# Designing an antibody Fv against a DUF357 domain-containing protein

The target is a DUF357 domain-containing protein from a Micrarchaeota archaeon.

Target sequence: MQKSRAEKSLKKLYSRIDDSKSLGHHSRYPDVFNLAMQYAGDAAYYFKKEDYFSSFGCSDYAYGLLDALLILEGKKGDFPE

Starting Fv, numbered sequentially along each chain: VH: DVQLQESGPSLVKPSQTLSLTCSVTGDSIYLDQWSWIRKFPGNRLEYMGYVFLSWYSYYNPSLKSRISITRDTSKNQYYLDLNSVTTEDTATYYCANYYFDYWGQGTLVTVSA VL: DIVLTQSPATLSVTPGNSVSLSCRASQSVSNRLHWYQQKSHESPRLLIKAASERVSGIPSRFSGSGSGTDFTLSINSVETEDFGMYFCQQSNQLPYTFGGGTKLEIK

The two are predicted to dock like this:
Amino acid sequence: MQKSRAEKSLKKLYSRIDDSKSLGHHSRYPDVFNLAMQYAGDAAYYFKKEDYFSSFGCSDYAYGLLDALLILEGKKGDFPE
Amino acid sequence: DVQLQESGPSLVKPSQTLSLTCSVTGDSIYLDQWSWIRKFPGNRLEYMGYVFLSWYSYYNPSLKSRISITRDTSKNQYYLDLNSVTTEDTATYYCANYYFDYWGQGTLVTVSA
Amino acid sequence: DIVLTQSPATLSVTPGNSVSLSCRASQSVSNRLHWYQQKSHESPRLLIKAASERVSGIPSRFSGSGSGTDFTLSINSVETEDFGMYFCQQSNQLPYTFGGGTKLEIK
Repeated sequence: MQKSRAEKSLKKLYSRIDDSKSLGHHSRYPDVFNLAMQYAGDAAYYFKKEDYFSSFGCSDYAYGLLDALLILEGKKGDFPE
Repeated sequence: DVQLQESGPSLVKPSQTLSLTCSVTGDSIYLDQWSWIRKFPGNRLEYMGYVFLSWYSYYNPSLKSRISITRDTSKNQYYLDLNSVTTEDTATYYCANYYFDYWGQGTLVTVSA
Repeated sequence: DIVLTQSPATLSVTPGNSVSLSCRASQSVSNRLHWYQQKSHESPRLLIKAASERVSGIPSRFSGSGSGTDFTLSINSVETEDFGMYFCQQSNQLPYTFGGGTKLEIK
């Protein structure tokens, strides 16, 4: 269901945030990391409002921003999901 | 029916640490960013920072070396610690959620010898 | 930091008249500009989010417009409960910043 998909996406995002932190991205790429955190905040906000479509969109976008940092550093394969 | 309420001392001496608690009811703090904002005499508002997750916080660079924002999800509370205060830190301190659509009532903290 | 400049600093108005409050950003904030009302001894109250989106429960006499760097809060037919401080705030870039405020007062 939409809620289940949005919840799964949020959990994936939170795991990717931990991955990005473990690599120091919050210090090396603060603008991109902070933007991802803003979208993570949006995703949580929409999830609580039961707008699961918007929640999923925001979490997926934030996930992509952090994935881009992994790609830039050649680390994408080290953190599958 | 989300409610935020600040608590802590109203008077702090210079050079001490200002410590405040925000208690949140009607919502879990686990998923969101939770902010502190202060209003100085003369109506100037300053965004201080937020806590998100147990390990990630953002701090306004103007306060970076002095500020800590932390949380305790089991108590549904988050906290402000501001070190080495001066009289210039006298302000009304507010807690607020991510979009600032919920604010605490504010607590005036006076820094005075 | 993004500087938000509000004008005028004080706006005196007779109830029933309409007013516009200005907020100008030092660089584009897209539509991530929000408006708050703060009355004496109260916490700020969110009126308009995302430049023009009125928050639920806010009277329709309040409206917002603009994007980028120039934003306007309009109050049609000001009522006595509308007097107080009005602040704009941007959430496009950290640190989030507030304007200096406009005081709306009875003429």

All structures and binding effects described here come from computation, not from measurement.

## CDR-H1 and the target surface around Asp42

Heavy-chain S28G, in CDR-H1, is computed to be about neutral. The starting Fv has no reliable predicted placement on the target, and removing the serine side chain does not give it one. The starting sequence remains the reference.

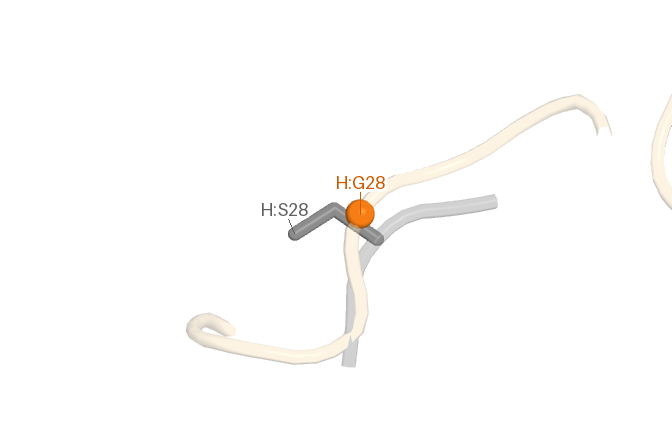
Heavy-chain S28G, with no target residue near enough to draw; close-ups show the old side chain in gray, the new one in orange and target residues in blue. In every panel, a dashed line is a polar contact in that particular model; only those that persist from model to model count as bonds in the text.

Heavy-chain Q33R, in the same loop, comes out far ahead in the prediction. With glutamine there is no dependable model of the complex. With arginine there is: Arg33 forms a salt bridge with target Asp42, lies against target Gly41 and hydrogen bonds to that glycine's backbone. A long, positive side chain suits an acidic residue next to the open space left by a glycine, and this pairing probably anchors the Fv. The Q33R design becomes the reference.

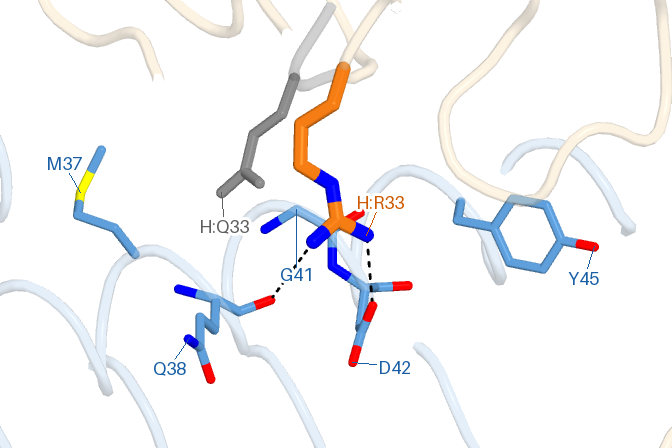
Heavy-chain Q33R with target Met37, Gln38, Gly41, Asp42 and Tyr45.

## Contacts near target Met37 and Lys48

In CDR-H2, heavy-chain L53S is computed to be strongly unfavorable. Leu53 rests against target Met37, a pairing of two nonpolar side chains. Serine is short and polar, and with it the Fv no longer docks convincingly, which suggests that this hydrophobic contact helps hold the complex together. Leu53 stays.

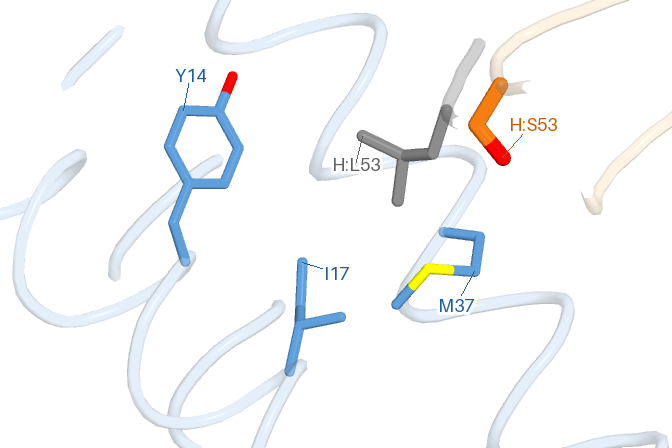
Heavy-chain L53S with target Tyr14, Ile17 and Met37.

Heavy-chain D32G, in CDR-H1, comes out behind the reference in the prediction. Asp32 lies against target Lys48, whereas glycine only grazes target Tyr14, Ala44 and Lys48. Heavy-chain Leu31 gains a backbone hydrogen bond to Lys48, but heavy-chain Arg33 loses its bond to the target Gly41 backbone. Removing a negative charge beside the lysine is a plausible cause, and glycine may also loosen the loop. The substitution is dropped.

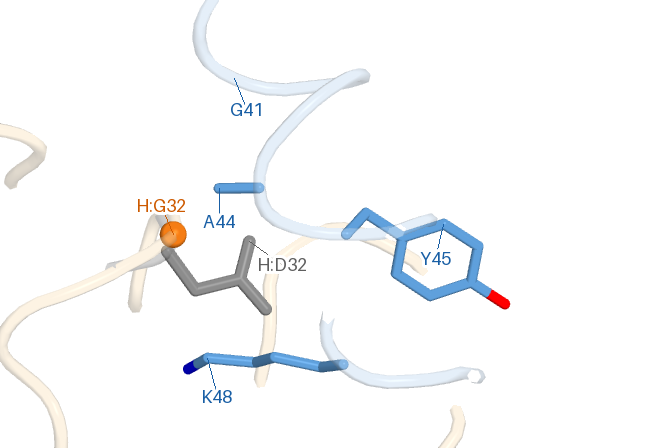
Heavy-chain D32G with target Gly41, Ala44, Tyr45 and Lys48.

Tried on the Arg33 reference, heavy-chain S28G makes essentially no difference to the prediction. Position 28 hydrogen bonds to target Lys48 through the backbone with either residue, so the serine side chain appears to contribute little. The reference keeps Ser28.

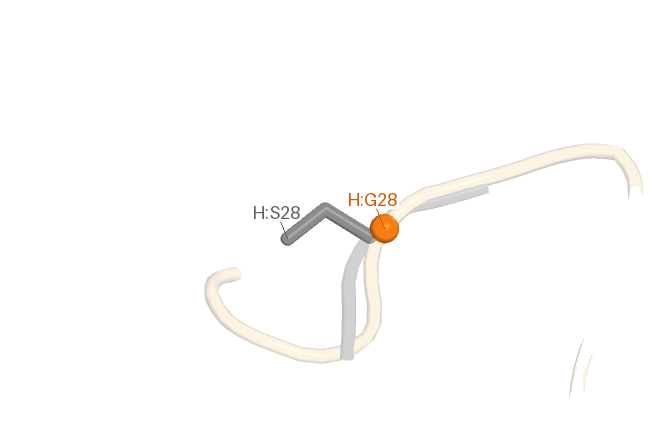
Heavy-chain S28G, with no target residue close enough to be shown.

## CDR-H3 and target Tyr45

The CDR-H3 substitution heavy-chain N97D is computed to be unfavorable. Asn97 only brushes target Tyr45, and aspartate makes no consistent contact with the target. So small a contact change does not explain the result, although the added charge may be poorly accommodated. Asn97 is retained.

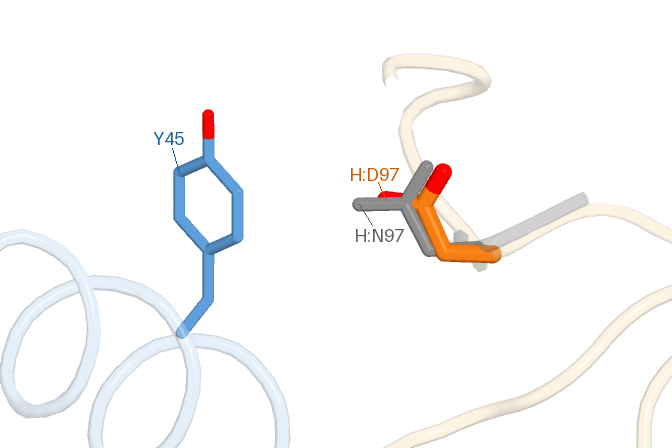
Heavy-chain N97D with target Tyr45.

Two residues along, heavy-chain Y99F comes out ahead in the prediction. Tyr99 hydrogen bonds to target Asp42 and sits against both Asp42 and Tyr45. Phenylalanine, lacking the hydroxyl, keeps only the contact with Tyr45.

CDR-H1 shifts too. Heavy-chain Leu31 leaves target Tyr14 for Ala44 and Lys48, while heavy-chain Ser28 and Arg33 lose their backbone hydrogen bonds with target Lys48 and Gly41, respectively. One reading is that the ring does the useful work at position 99, and that dropping the hydroxyl lets the Fv settle differently. A design can lose hydrogen bonds and still gain in predicted binding. Y99F joins Q33R in the reference.

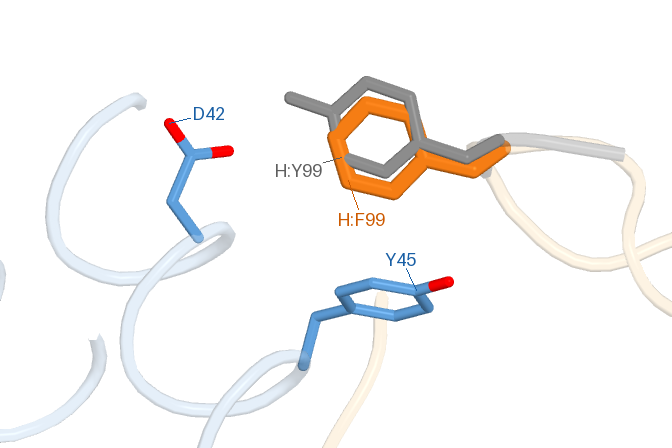
Heavy-chain Y99F with target Asp42 and Tyr45.

## CDR-H2 and the target's nonpolar patch

Heavy-chain L53Y falls far behind in the prediction. Tyrosine gives up leucine's contact with target Met37 and instead lies against target Tyr14, Ile17 and Asp18, hydrogen bonding to Asp18 and the Tyr14 backbone. Heavy-chain Phe52 also picks up Tyr14. These new contacts look attractive and do not themselves explain the setback. Serine and tyrosine both fare badly here, so a medium-sized nonpolar side chain against Met37 may be what matters. The reference is unchanged.

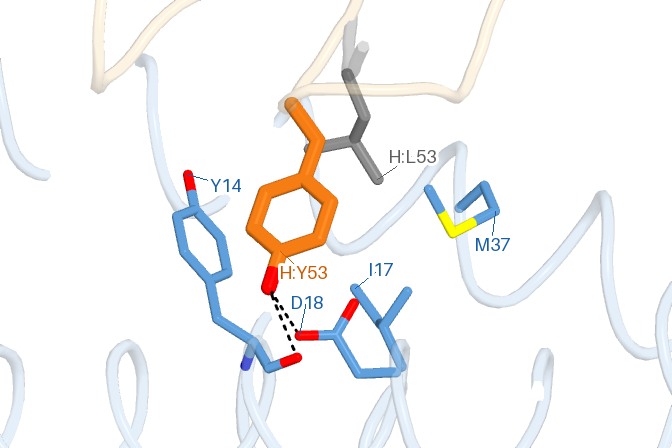
Heavy-chain L53Y with target Tyr14, Ile17, Asp18 and Met37.

For heavy-chain Y56E, also in CDR-H2, the computed effect is strongly unfavorable. Tyr56 covers target Phe33 and Met37 and hydrogen bonds to target Asn34, so it serves both nonpolar and polar neighbors. With glutamate, the Fv has no trustworthy placement. Swapping a ring for a charge over this hydrophobic surface is the likely cause, and Tyr56 stays.

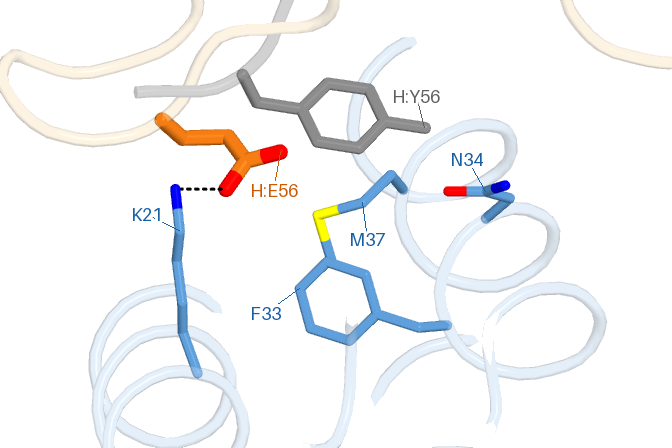
Heavy-chain Y56E with target Lys21, Phe33, Asn34 and Met37.

## Around target Tyr14 and Met37

Heavy-chain Y30E, in CDR-H1, is computed to be favorable. Tyr30 leans on target Tyr14, while glutamate hardly reaches it and forms no new salt bridge. The contacts do not account for the gain. The ring may have been a hindrance, or a negative charge may suit the lysine-bearing surface in the wider neighborhood, but both are guesses. The reference now carries Q33R, Y99F and Y30E.

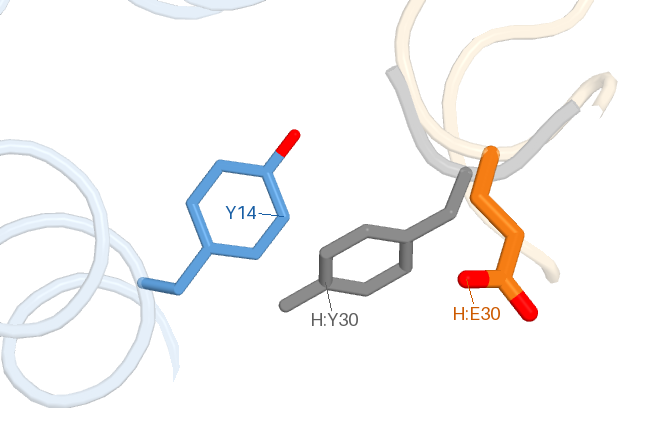
Heavy-chain Y30E with target Tyr14.

In CDR-H2, heavy-chain F52E comes out far behind in the prediction. Phe52 lies across target Met37, Ala40 and Gly41, where the two small residues leave room for a flat ring. With glutamate, the model finds no convincing complex, probably because this nonpolar surface offers nothing to compensate for burying a charge. Phe52 is kept.

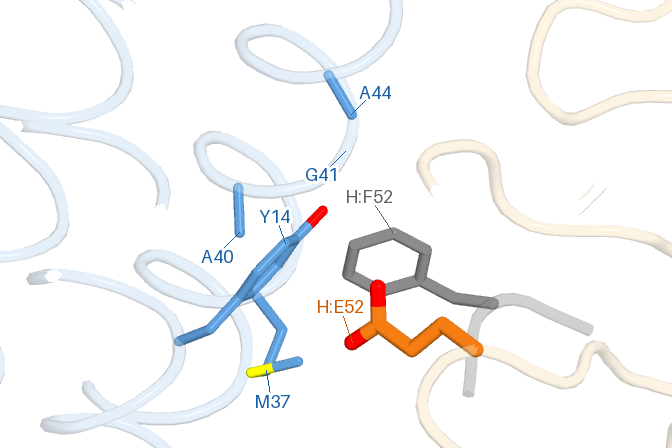
Heavy-chain F52E with target Tyr14, Met37, Ala40, Gly41 and Ala44.

On the Glu30 reference, heavy-chain L53Y is again computed to be strongly unfavorable. Tyrosine makes the same trade, leaving target Met37 for Tyr14, Ile17 and Asp18. This time heavy-chain Arg33, Tyr50 and Tyr98 also gain hydrogen bonds to target Gln38, yet these do not rescue the design. The repeat supports the inference that leucine's fit matters more than extra polar contacts, and Leu53 remains.

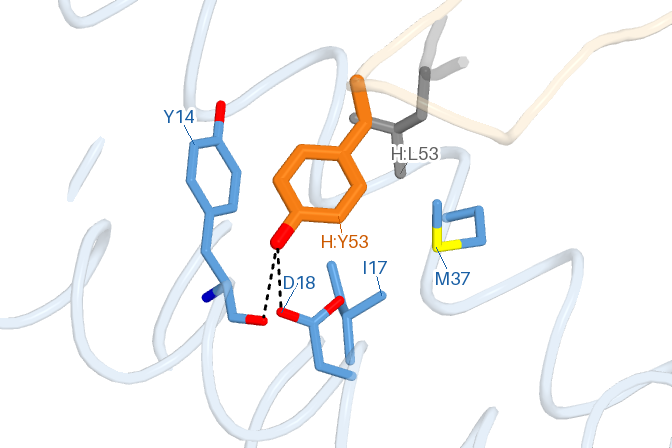
Heavy-chain L53Y on the Glu30 background, with target Tyr14, Ile17, Asp18 and Met37.

## CDR-H1 against target Ala44 and Lys48

Heavy-chain L31W comes out behind in the prediction. Leu31 sits against target Ala44 and Lys48 and makes a backbone-to-backbone hydrogen bond with target Tyr45. Tryptophan preserves all of this and also reaches target Leu10. No lost contact explains the outcome, though the bulky ring may crowd the site. The reference keeps leucine.

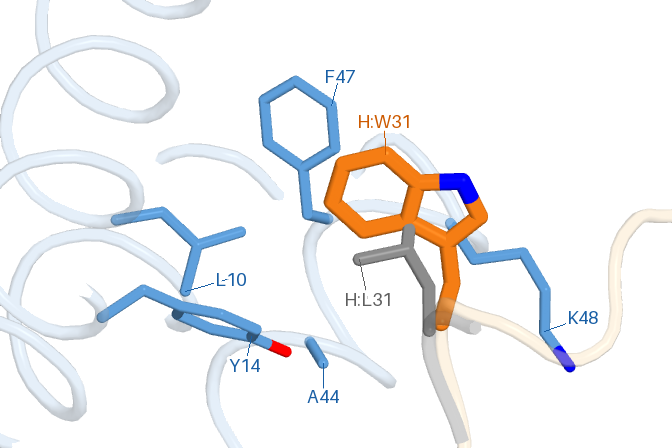
Heavy-chain L31W with target Leu10, Tyr14, Ala44, Phe47 and Lys48.

Next door, heavy-chain D32L is computed to be strongly unfavorable. In the current reference, Asp32 both touches target Lys48 and forms a salt bridge with it. Leucine contacts target Ala44, Tyr45 and Lys48 but cannot pair with the charge. Heavy-chain Leu31 moves off Ala44 and Lys48, joining heavy-chain Phe52 against target Tyr14, and heavy-chain Leu53 loses target Met37. The lost charge pair and this wider shift probably both contribute. Asp32 stays.

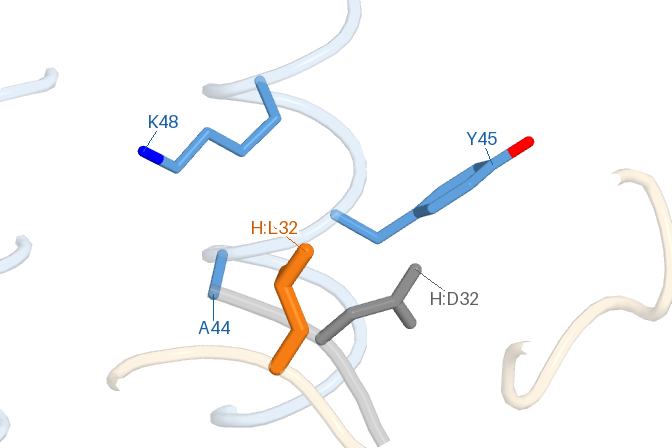
Heavy-chain D32L with target Ala44, Tyr45 and Lys48.

Heavy-chain D32P also lands far behind in the prediction. The salt bridge to target Lys48 is gone, and the Fv has no reliable placement at all. Proline may additionally distort the loop, but glycine, leucine and proline all lack the negative charge, which points to that as the shared problem. The substitution is not kept.

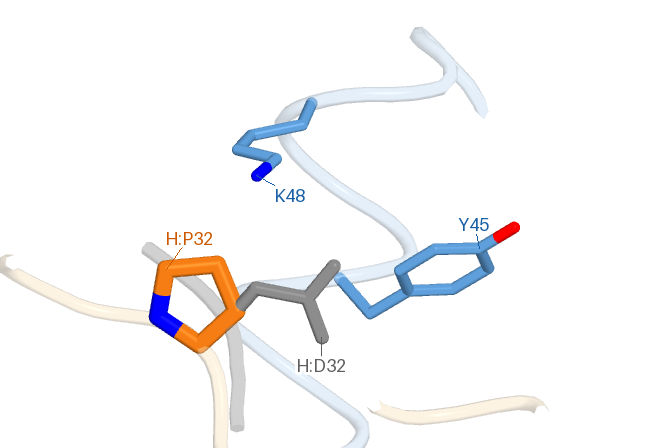
Heavy-chain D32P with target Tyr45 and Lys48.

## What the predictions favor against this target

The best design carries heavy-chain Q33R, Y99F and Y30E. It comes out far ahead of the start in the prediction, with a confidently modelled interface.

Final Fv: VH: DVQLQESGPSLVKPSQTLSLTCSVTGDSIELDRWSWIRKFPGNRLEYMGYVFLSWYSYYNPSLKSRISITRDTSKNQYYLDLNSVTTEDTATYYCANYFFDYWGQGTLVTVSA VL: DIVLTQSPATLSVTPGNSVSLSCRASQSVSNRLHWYQQKSHESPRLLIKAASERVSGIPSRFSGSGSGTDFTLSINSVETEDFGMYFCQQSNQLPYTFGGGTKLEIK

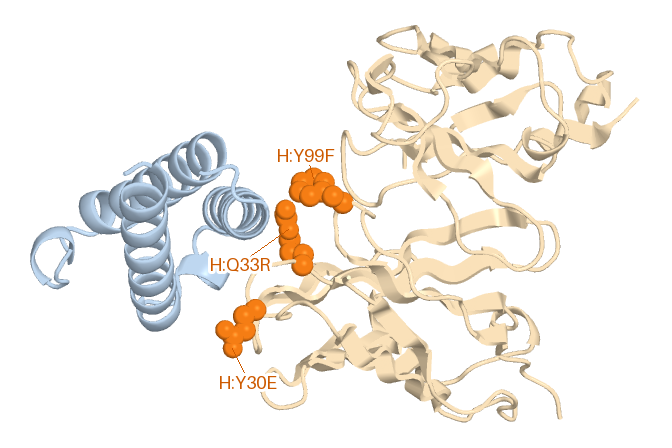
The whole final complex, with the target in pale blue, the Fv in pale orange and side chains that differ from the start as orange spheres.

The modelled interface rests on heavy-chain loops meeting target helices. The predictions favor matched charges: heavy-chain Arg33 against target Asp42, the source of the largest gain, and heavy-chain Asp32 against target Lys48. Heavy-chain Asp27 also pairs with Lys48, while heavy-chain Asp101 and Tyr102 engage target Lys49, though none of these three was varied.

Around target Met37, the predictions favor heavy-chain rings at 52 and 56 and leucine at 53, with the unvaried Trp55 covering target Ile17, Lys21 and Phe33. They also favor heavy-chain Leu31 against target Ala44, Phe99 against target Tyr45, and glutamate over tyrosine at heavy-chain position 30.

On the heavy chain, the predictions argue against acidic residues at 52, 56 or 97, serine at 53, and removing the acid at 32. They also argue against large rings at 31 or 53, even when those rings add contacts.